The target was a bacterial peptidase C39 domain-containing protein.

Target sequence: MKAVLQQETTGCAIACAAAISAIEYEAAKTVANRLRIHADDEALWSSTQPIRDLLKELGVKTAASEKTFTTWDNLPGCALISLKWHLEKGKPFWHWAIFVRTNKKSYVIDSNKSLKINYRTDFGRMNPKWFIEVYSR

Starting minibinder sequence: GGASEKEVLEYIKLIQANFMKQLEEFLEELKEAIEEGDEEKIEENIKAYISDFENTMDFTPEDILEIENQ

Predicted structure:
């Protein structure tokens, strides 16, 4: 799966949807905006529903809810994961990323533009809170 | 195949920068664990760093370029 970089400060969810759907960031953003999903709408990002709605509109099925992260070996072959999960004034926030397992390698796609490499294998430091399984289209 | 020598060399530089960042973060977390006297945290940090170092060494520029060129 090829990484798509977020083009907006809070655009990690849209970038994940773009990567999963193999389309450009702006194409995924156009679909998101039709659903009234905007990267800069902070109220949206305390919930996992917006990324599921966006993926459904793009023709991608996902699990209906999050499952607690246990080990990297227990993850399905394609999963949305929550990185840097934390509370801000009692509200949860996190950074969306994608875990991918291929026949050769496992890696995490991280859309952050500040990263020098957007395919991560530093599994000991990422510490996801939970995951959402992504099914084949 | 298909990757240029220039593209491979650019990813080698980025991987080296990633190694330096991983080392810096590890040393900072290790220093904190030592100052706290938390032996379990010290062991966990060392194990995580060794594992992350091995995974970074095993994920080559050619692997990245193969993903990018699909």
């Amino acid at each position: 799966m090829k990484a798509v970089l977020q083009q907006e400060t809070t655009g990690c969810a849209i970038a994940c949807a773009a990567a999963i759907s193999a389309i450009e960031y702006e194409a995924a953003k156009t679909v998101a905006n039709r659903l009234r999903i905007h990267a800069d709408d902070e109220a949206l990002w305390s919930s996992t529903q917006p990324i599921r709605d966006l993926l459904k509109e793009l023709g991608v099925k996902t699990a209906a809810s999050e499952k607690t992260f246990t080990t990297w070996d227990n993850l399905p072959g394609c999963a949305l994961i929550s990185l840097k999960w934390h509370l801000e004034k009692g509200k949860p926030f996190w950074h969306w990323a994608i875990f991918v397992r291929t026949n050769k390698k496992s890696y995490v796609i991280d859309s952050n533009k500040s990263l020098k490499i957007n395919y991560r294998t530093d599994f000991g430091r990422m510490n996801p809170k939970w995951f959402i399984e992504v099914y084949s289209r | 195949g298909g990757a240029s020598e220039k593209e491979v060399l650019e990813y080698i530089k980025l991987i080296q920068a990633n190694f330096m960042k991983q080392l810096e973060e590890f040393l900072e977390e290790l220093k904190e664990a030592i100052e706290e006297g938390d032996e379990e945290k010290i062991e966990e940090n060392i194990k995580a760093y060794i594992s992350d170092f091995e995974n970074t060494m095993d994920f080559t520029p050619e692997d990245i370029l193969e993903i990018e060129n699909q």

All structures and mutation effects came from computational prediction, not from measurement.

## Trial 1: Asp52Asn and Glu68Tyr

Combining Asp52Asn in binder helix 2 with Glu68Tyr in helix 3 greatly reduced predicted binding. Asp52 had hydrogen-bonded to the backbone of target Phe123 and Gly124, while Glu68 had touched target Lys2 and hydrogen-bonded to target Tyr119. The variant could not be placed reliably, so its contacts were unknown and neither mutation could be singled out. The starting sequence remained the working design.

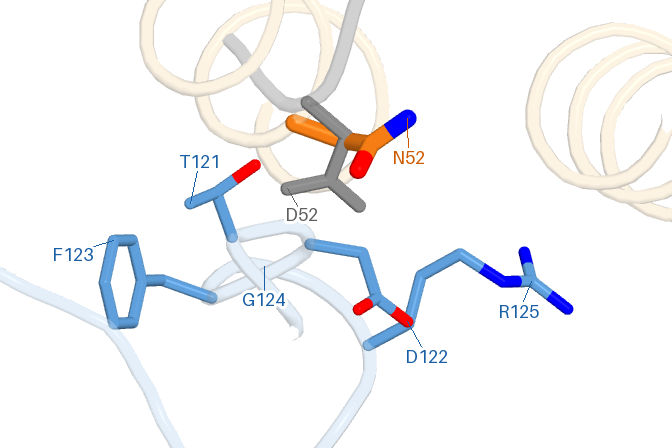
Asp52Asn overlaid on the earlier pose, with the old side chain gray, the new one orange and target Thr121 to Arg125 blue. Dashes in these pictures mark polar contacts in a single prediction; the description keeps to bonds found in a majority of the models.

## Trial 2: Ile15Val and Asp63Ser

With Ile15Val in helix 1 and Asp63Ser in helix 3, predicted affinity was lower. The shorter valine only grazed target Ile117, against which isoleucine had rested. Ser63 still touched target Lys105 but could not form aspartate's salt bridge, and the bridge from binder Glu66 to target Lys104 also disappeared. New contacts elsewhere apparently did not compensate, and both mutations were dropped.

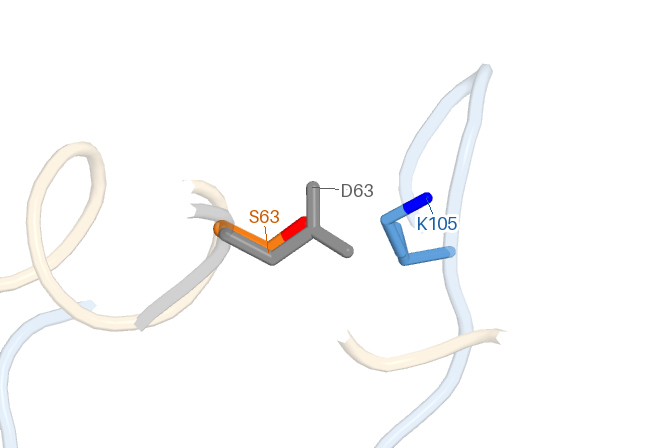
Asp63Ser beside target Lys105.

## Trial 3: Asp52Asn

Asp52Asn alone was expected to give a much weaker binder and was not kept. Asparagine preserved the hydrogen bonds to the backbone of target Phe123 and Gly124, although its packing against Gly124 was lost. These residues begin a target helix, where exposed backbone amides generally favor a negative charge, and target Arg125 lay close by. The carboxylate therefore probably supplied an attraction that a neutral amide of similar shape could not.

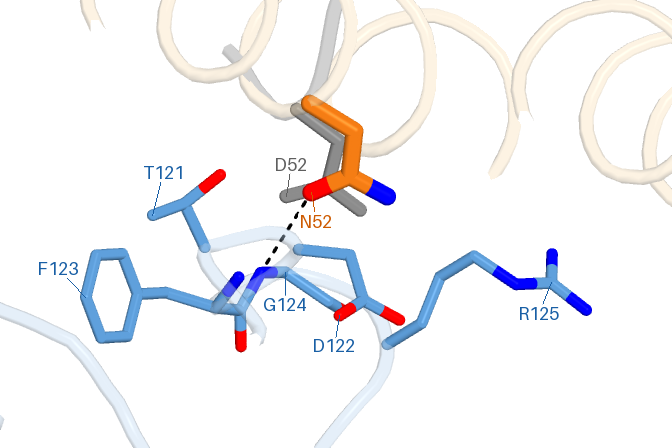
Asp52Asn with target residues Thr121 to Arg125.

## Trial 4: Asn18Phe and Asp58Asn

The modelled interface deteriorated sharply with Asn18Phe in helix 1 and Asp58Asn in helix 2, and the pair was discarded. Position 18 stayed at the margin, brushing target Lys116 and Ile117 before and Ile117 and Asp122 afterward. Position 58 kept its backbone hydrogen bond to target Lys105. These small contact changes did not explain so large an effect.

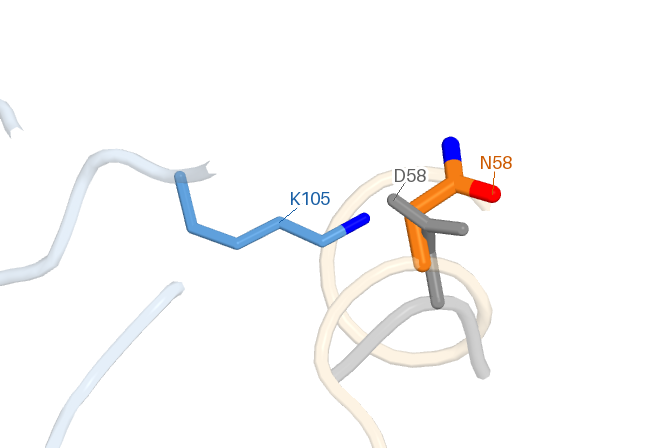
Asp58Asn near target Lys105.

## Trial 5: Ile64Thr and Glu66Arg

Two helix 3 mutations, Ile64Thr and Glu66Arg, made predicted affinity much lower. Ile64 had lain against target Ile117 and Tyr119, and Glu66 had formed a salt bridge with target Lys104. No dependable binding arrangement emerged for the variant. A smaller, polar residue on a hydrophobic patch and a positive charge facing lysine were both plausible causes. Neither mutation was retained.

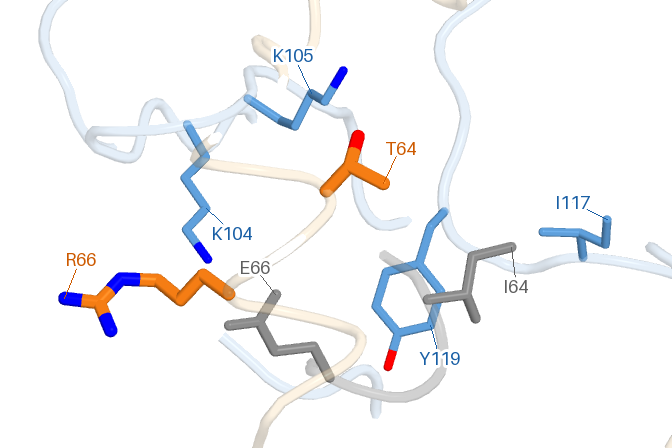
Ile64Thr and Glu66Arg overlaid on the earlier pose, with target Lys104, Lys105, Ile117 and Tyr119.

## Trial 6: Ala48Gln and Asp52Gly

Ala48Gln and Asp52Gly, both in helix 2, strongly reduced predicted binding and were set aside. Gln48 touched target Gly124, as alanine had. Gly52 lost the hydrogen bonds to the backbone of target Phe123 and Gly124 and only skimmed target Thr121 and Asp122. Given trial 3, removing the carboxylate was a likely cause, although glycine's flexibility or the larger Gln48 could have contributed.

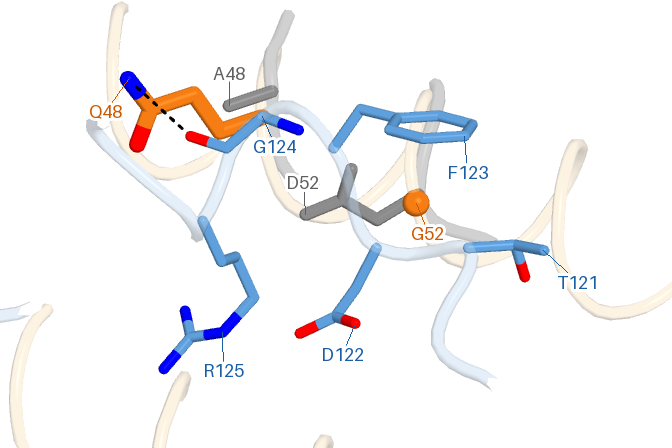
Asp52Gly and Ala48Gln alongside target Thr121 to Arg125.

## Trial 7: Ile67Leu

Predicted binding was essentially unchanged by Ile67Leu in helix 3. Leucine sat against target Tyr107 and Tyr119 just as isoleucine had, suggesting that this aromatic surface accepted either hydrophobic shape. Nearby, binder Gln70 gained contact with target Met1, while binder Glu68 lost contact with target Lys2. With no clear gain, the working design kept Ile67.

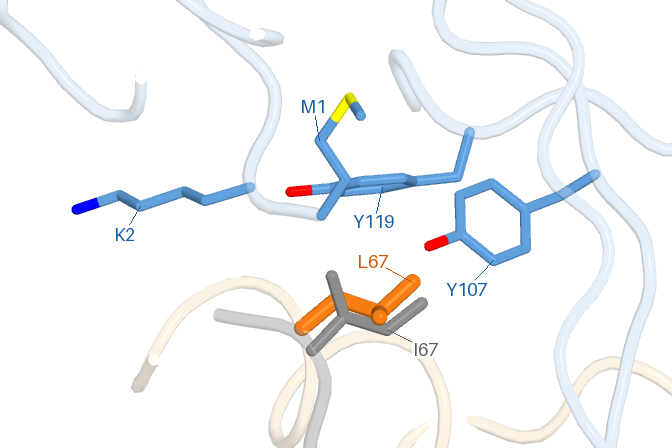
Ile67Leu with target Met1, Lys2, Tyr107 and Tyr119.

## Trial 8: Glu29Pro

Glu29Pro in helix 1 was expected to make a weaker binder. Glutamate had formed a salt bridge with target Arg125, whereas proline made no consistent contact with the target. Proline also lacks the backbone amide hydrogen that helices use for bonding, so local distortion may have added to the loss of charge. The mutation was not carried forward.

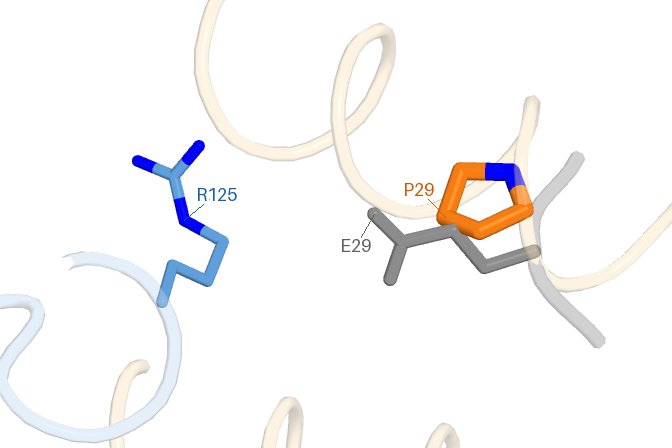
Glu29Pro and target Arg125.

## Trial 9: Ile67Arg and Glu68Gln

Ile67Arg with Glu68Gln in helix 3 gave far lower predicted affinity, leaving the working design as it was. The original residues had together covered target Lys2, Tyr107 and Tyr119, but the variant's position was too uncertain to assign contacts. Since leucine had been tolerated at position 67, charged arginine may have suited the tyrosine surface poorly, though its effect could not be separated from that of Gln68.

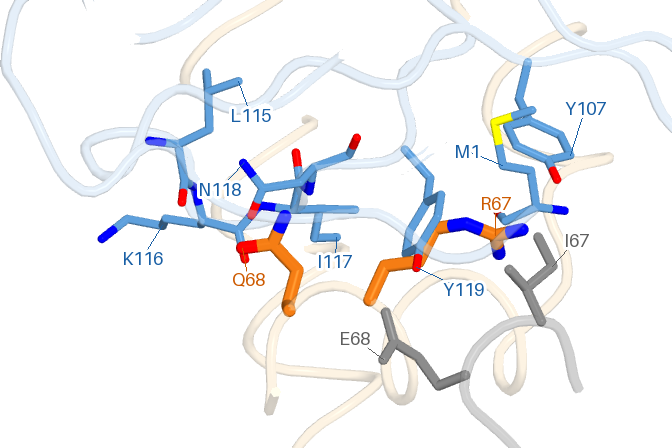
Ile67Arg and Glu68Gln overlaid on the earlier pose, with target Met1, Tyr107 and Leu115 to Tyr119.

## Trial 10: Lys21Gln and Glu29Asp

Lys21Gln and Glu29Asp, both in helix 1, improved predicted binding. Lys21 had made no lasting target contact, but Gln21 hydrogen-bonded to the backbone of target Ser114 and Lys116 and rested against Leu115. A neutral amide can both donate and accept hydrogen bonds, which suits an exposed loop backbone, and it avoids repulsion from a nearby lysine. Asp29, although shorter than glutamate, preserved the salt bridge to target Arg125.

The new contacts pointed to Gln21, but neither mutation was tested alone. Both entered the working design.

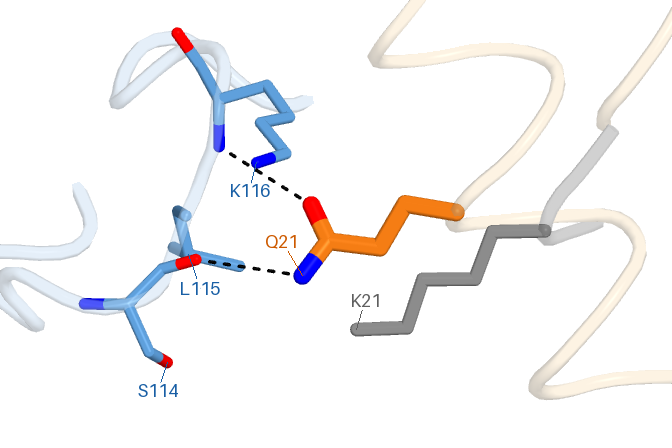
Lys21Gln beside target Ser114, Leu115 and Lys116.

## Trial 11: Ile64Leu and Glu68Gln

When Ile64Leu and Glu68Gln were introduced into helix 3, the modelled interface deteriorated. Leu64 no longer engaged target Ile117 and Tyr119, and Gln68 touched Tyr119 without glutamate's hydrogen bond or its contact with target Lys2. Binder Glu25 also lost its salt bridge to target Arg125. Isoleucine's branching may have mattered at position 64, but the paired change left this uncertain. Both mutations were dropped.

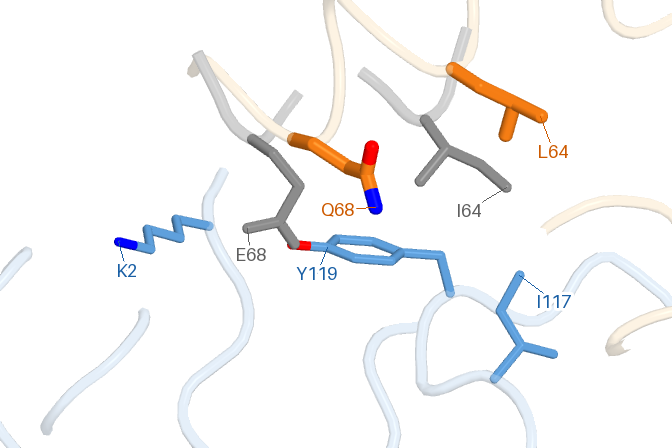
Ile64Leu and Glu68Gln with target Lys2, Ile117 and Tyr119.

## Trial 12: Phe59Tyr

Phe59Tyr, in the loop between helices 2 and 3, made predicted affinity much higher. Phenylalanine had nestled among target Lys105, Tyr107, Tyr119 and Thr121. Tyrosine kept the contacts with Lys105 and Thr121, gave up those with the tyrosines, and hydrogen-bonded to the backbone of target Ser106. Its hydroxyl probably anchored the ring by pairing with an available backbone group.

Elsewhere, binder Ala17 and Gln21 gained contact with target Ile117 as binder Ile15 lost it, and Gln21 exchanged its hydrogen bond to target Ser114 for one to the Ile117 backbone. Tyr59 joined the working design.

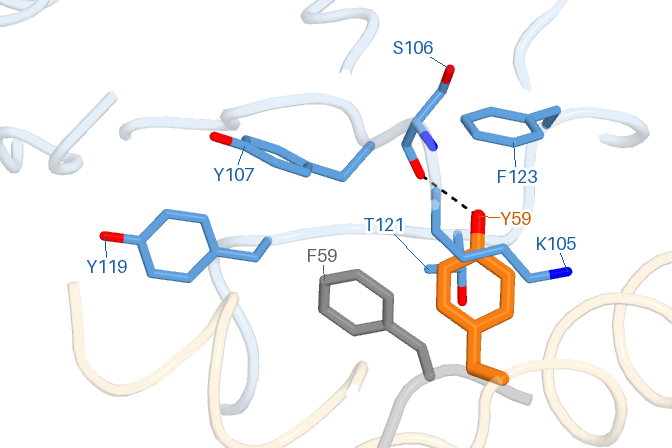
Phe59Tyr among target Lys105, Ser106, Tyr107, Tyr119, Thr121 and Phe123.

## Trial 13: Phe26Gln and Ala48Val

The variant carrying Phe26Gln in helix 1 and Ala48Val in helix 2 was expected to be a far weaker binder and was rejected. Both original residues had only brushed the target. Gln26 now pressed against target Asp122 and Arg125, and Val48 against Gly124, but the binder shifted and its Gln21 lost contact with target Leu115 and the Lys116 backbone. Closer contact here seemed to come at the expense of the grip on that loop.

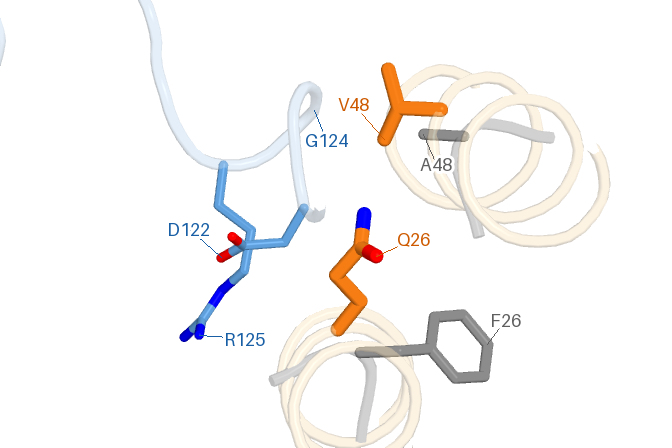
Phe26Gln and Ala48Val with target Asp122, Gly124 and Arg125, the old binder overlaid on the new pose.

## Trial 14: Phe26Met

Phe26Met by itself greatly reduced predicted binding. Methionine made fuller contact with target Arg125 than phenylalanine had, but binder Glu25 lost its salt bridge and backbone hydrogen bond to that arginine. Together with trial 13, this suggested that Phe26 acted indirectly, perhaps by bracing the binder's helices so that neighboring residues met the target well. The working design kept phenylalanine.

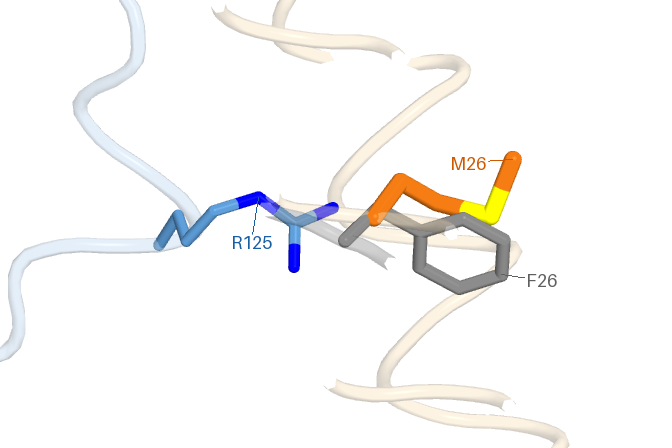
Phe26Met next to target Arg125.

## Trial 15: Glu68Tyr and Gln70Asn

Predicted affinity was lower with Glu68Tyr in helix 3 and Gln70Asn at the binder's C-terminus. Tyr68 added contact with target Ile117 and a hydrogen bond to the backbone of target Tyr119. The shorter Asn70 engaged target Lys2, giving up glutamine's hydrogen bonds to target Met1 and Tyr107, and binder Glu25 lost a salt bridge to target Arg120. These losses may have outweighed the gains, and neither mutation was kept.

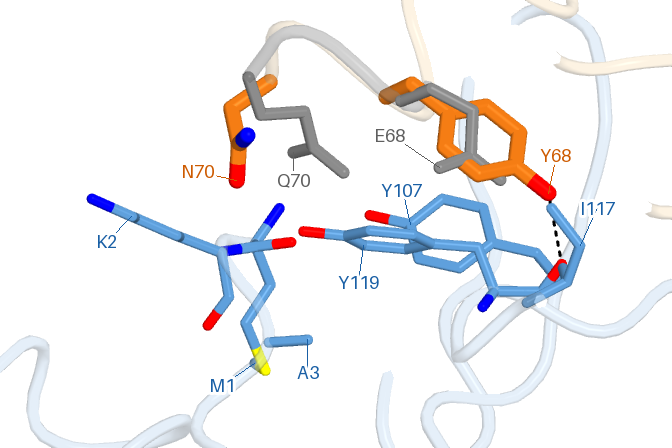
Glu68Tyr and Gln70Asn with target Met1 to Ala3, Tyr107, Ile117 and Tyr119.

## Trial 16: Asp58Thr and Ile67Val

Asp58Thr in helix 2 and Ile67Val in helix 3 caused the modelled interface to deteriorate severely. Thr58 hydrogen-bonded to target Lys105, which aspartate had only grazed, but Val67 lost isoleucine's contacts with target Tyr107 and Tyr119. Binder Asp52 also lost a hydrogen bond to the backbone of target Arg125. Valine may have been too short to reach the tyrosines, although its effect was not isolated. The pair was discarded.

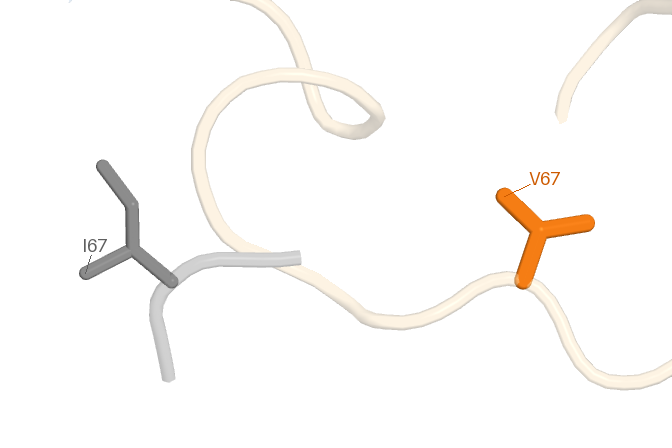
Ile67Val, with the old binder overlaid on the new pose and no target residue near enough to be drawn.

## The final design

The best design overall was the working design from trial 12, carrying Lys21Gln, Glu29Asp and Phe59Tyr. Its interface was modelled with confidence, and it was expected to be a much stronger binder than the starting sequence.

Final sequence: GGASEKEVLEYIKLIQANFMQQLEEFLEDLKEAIEEGDEEKIEENIKAYISDFENTMDYTPEDILEIENQ

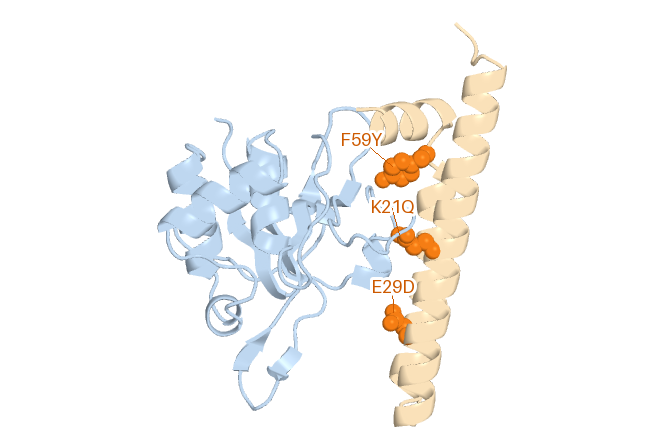
The final complex, with the target pale blue, the binder pale orange and the side chains from Lys21Gln, Glu29Asp and Phe59Tyr as orange spheres.

The predictions favored a binder whose side chains hydrogen-bonded to the target's exposed backbone. The clearest cases were tyrosine at position 59, reaching target Ser106, and aspartate at 52, meeting target Phe123 to Arg125. Glutamine at 21, beside target Lys116 and Ile117, fitted the same pattern, though it was tested only in a pair. The models also favored acidic residues at 25 and 29 facing target Arg125, and isoleucine or leucine at 67 against target Tyr107 and Tyr119. Binder Phe26 was worth preserving despite little direct contact, as were, less certainly, Ile64, Glu66, Glu68 and Gln70.

By the same predictions, the changes to avoid in the binder were removing the charge at 52, placing proline at 29 and replacing the ring at 26 with a flexible chain. Paired mutations also argued against a shorter or charged residue at 67, a polar one at 64 and a positive one at 66.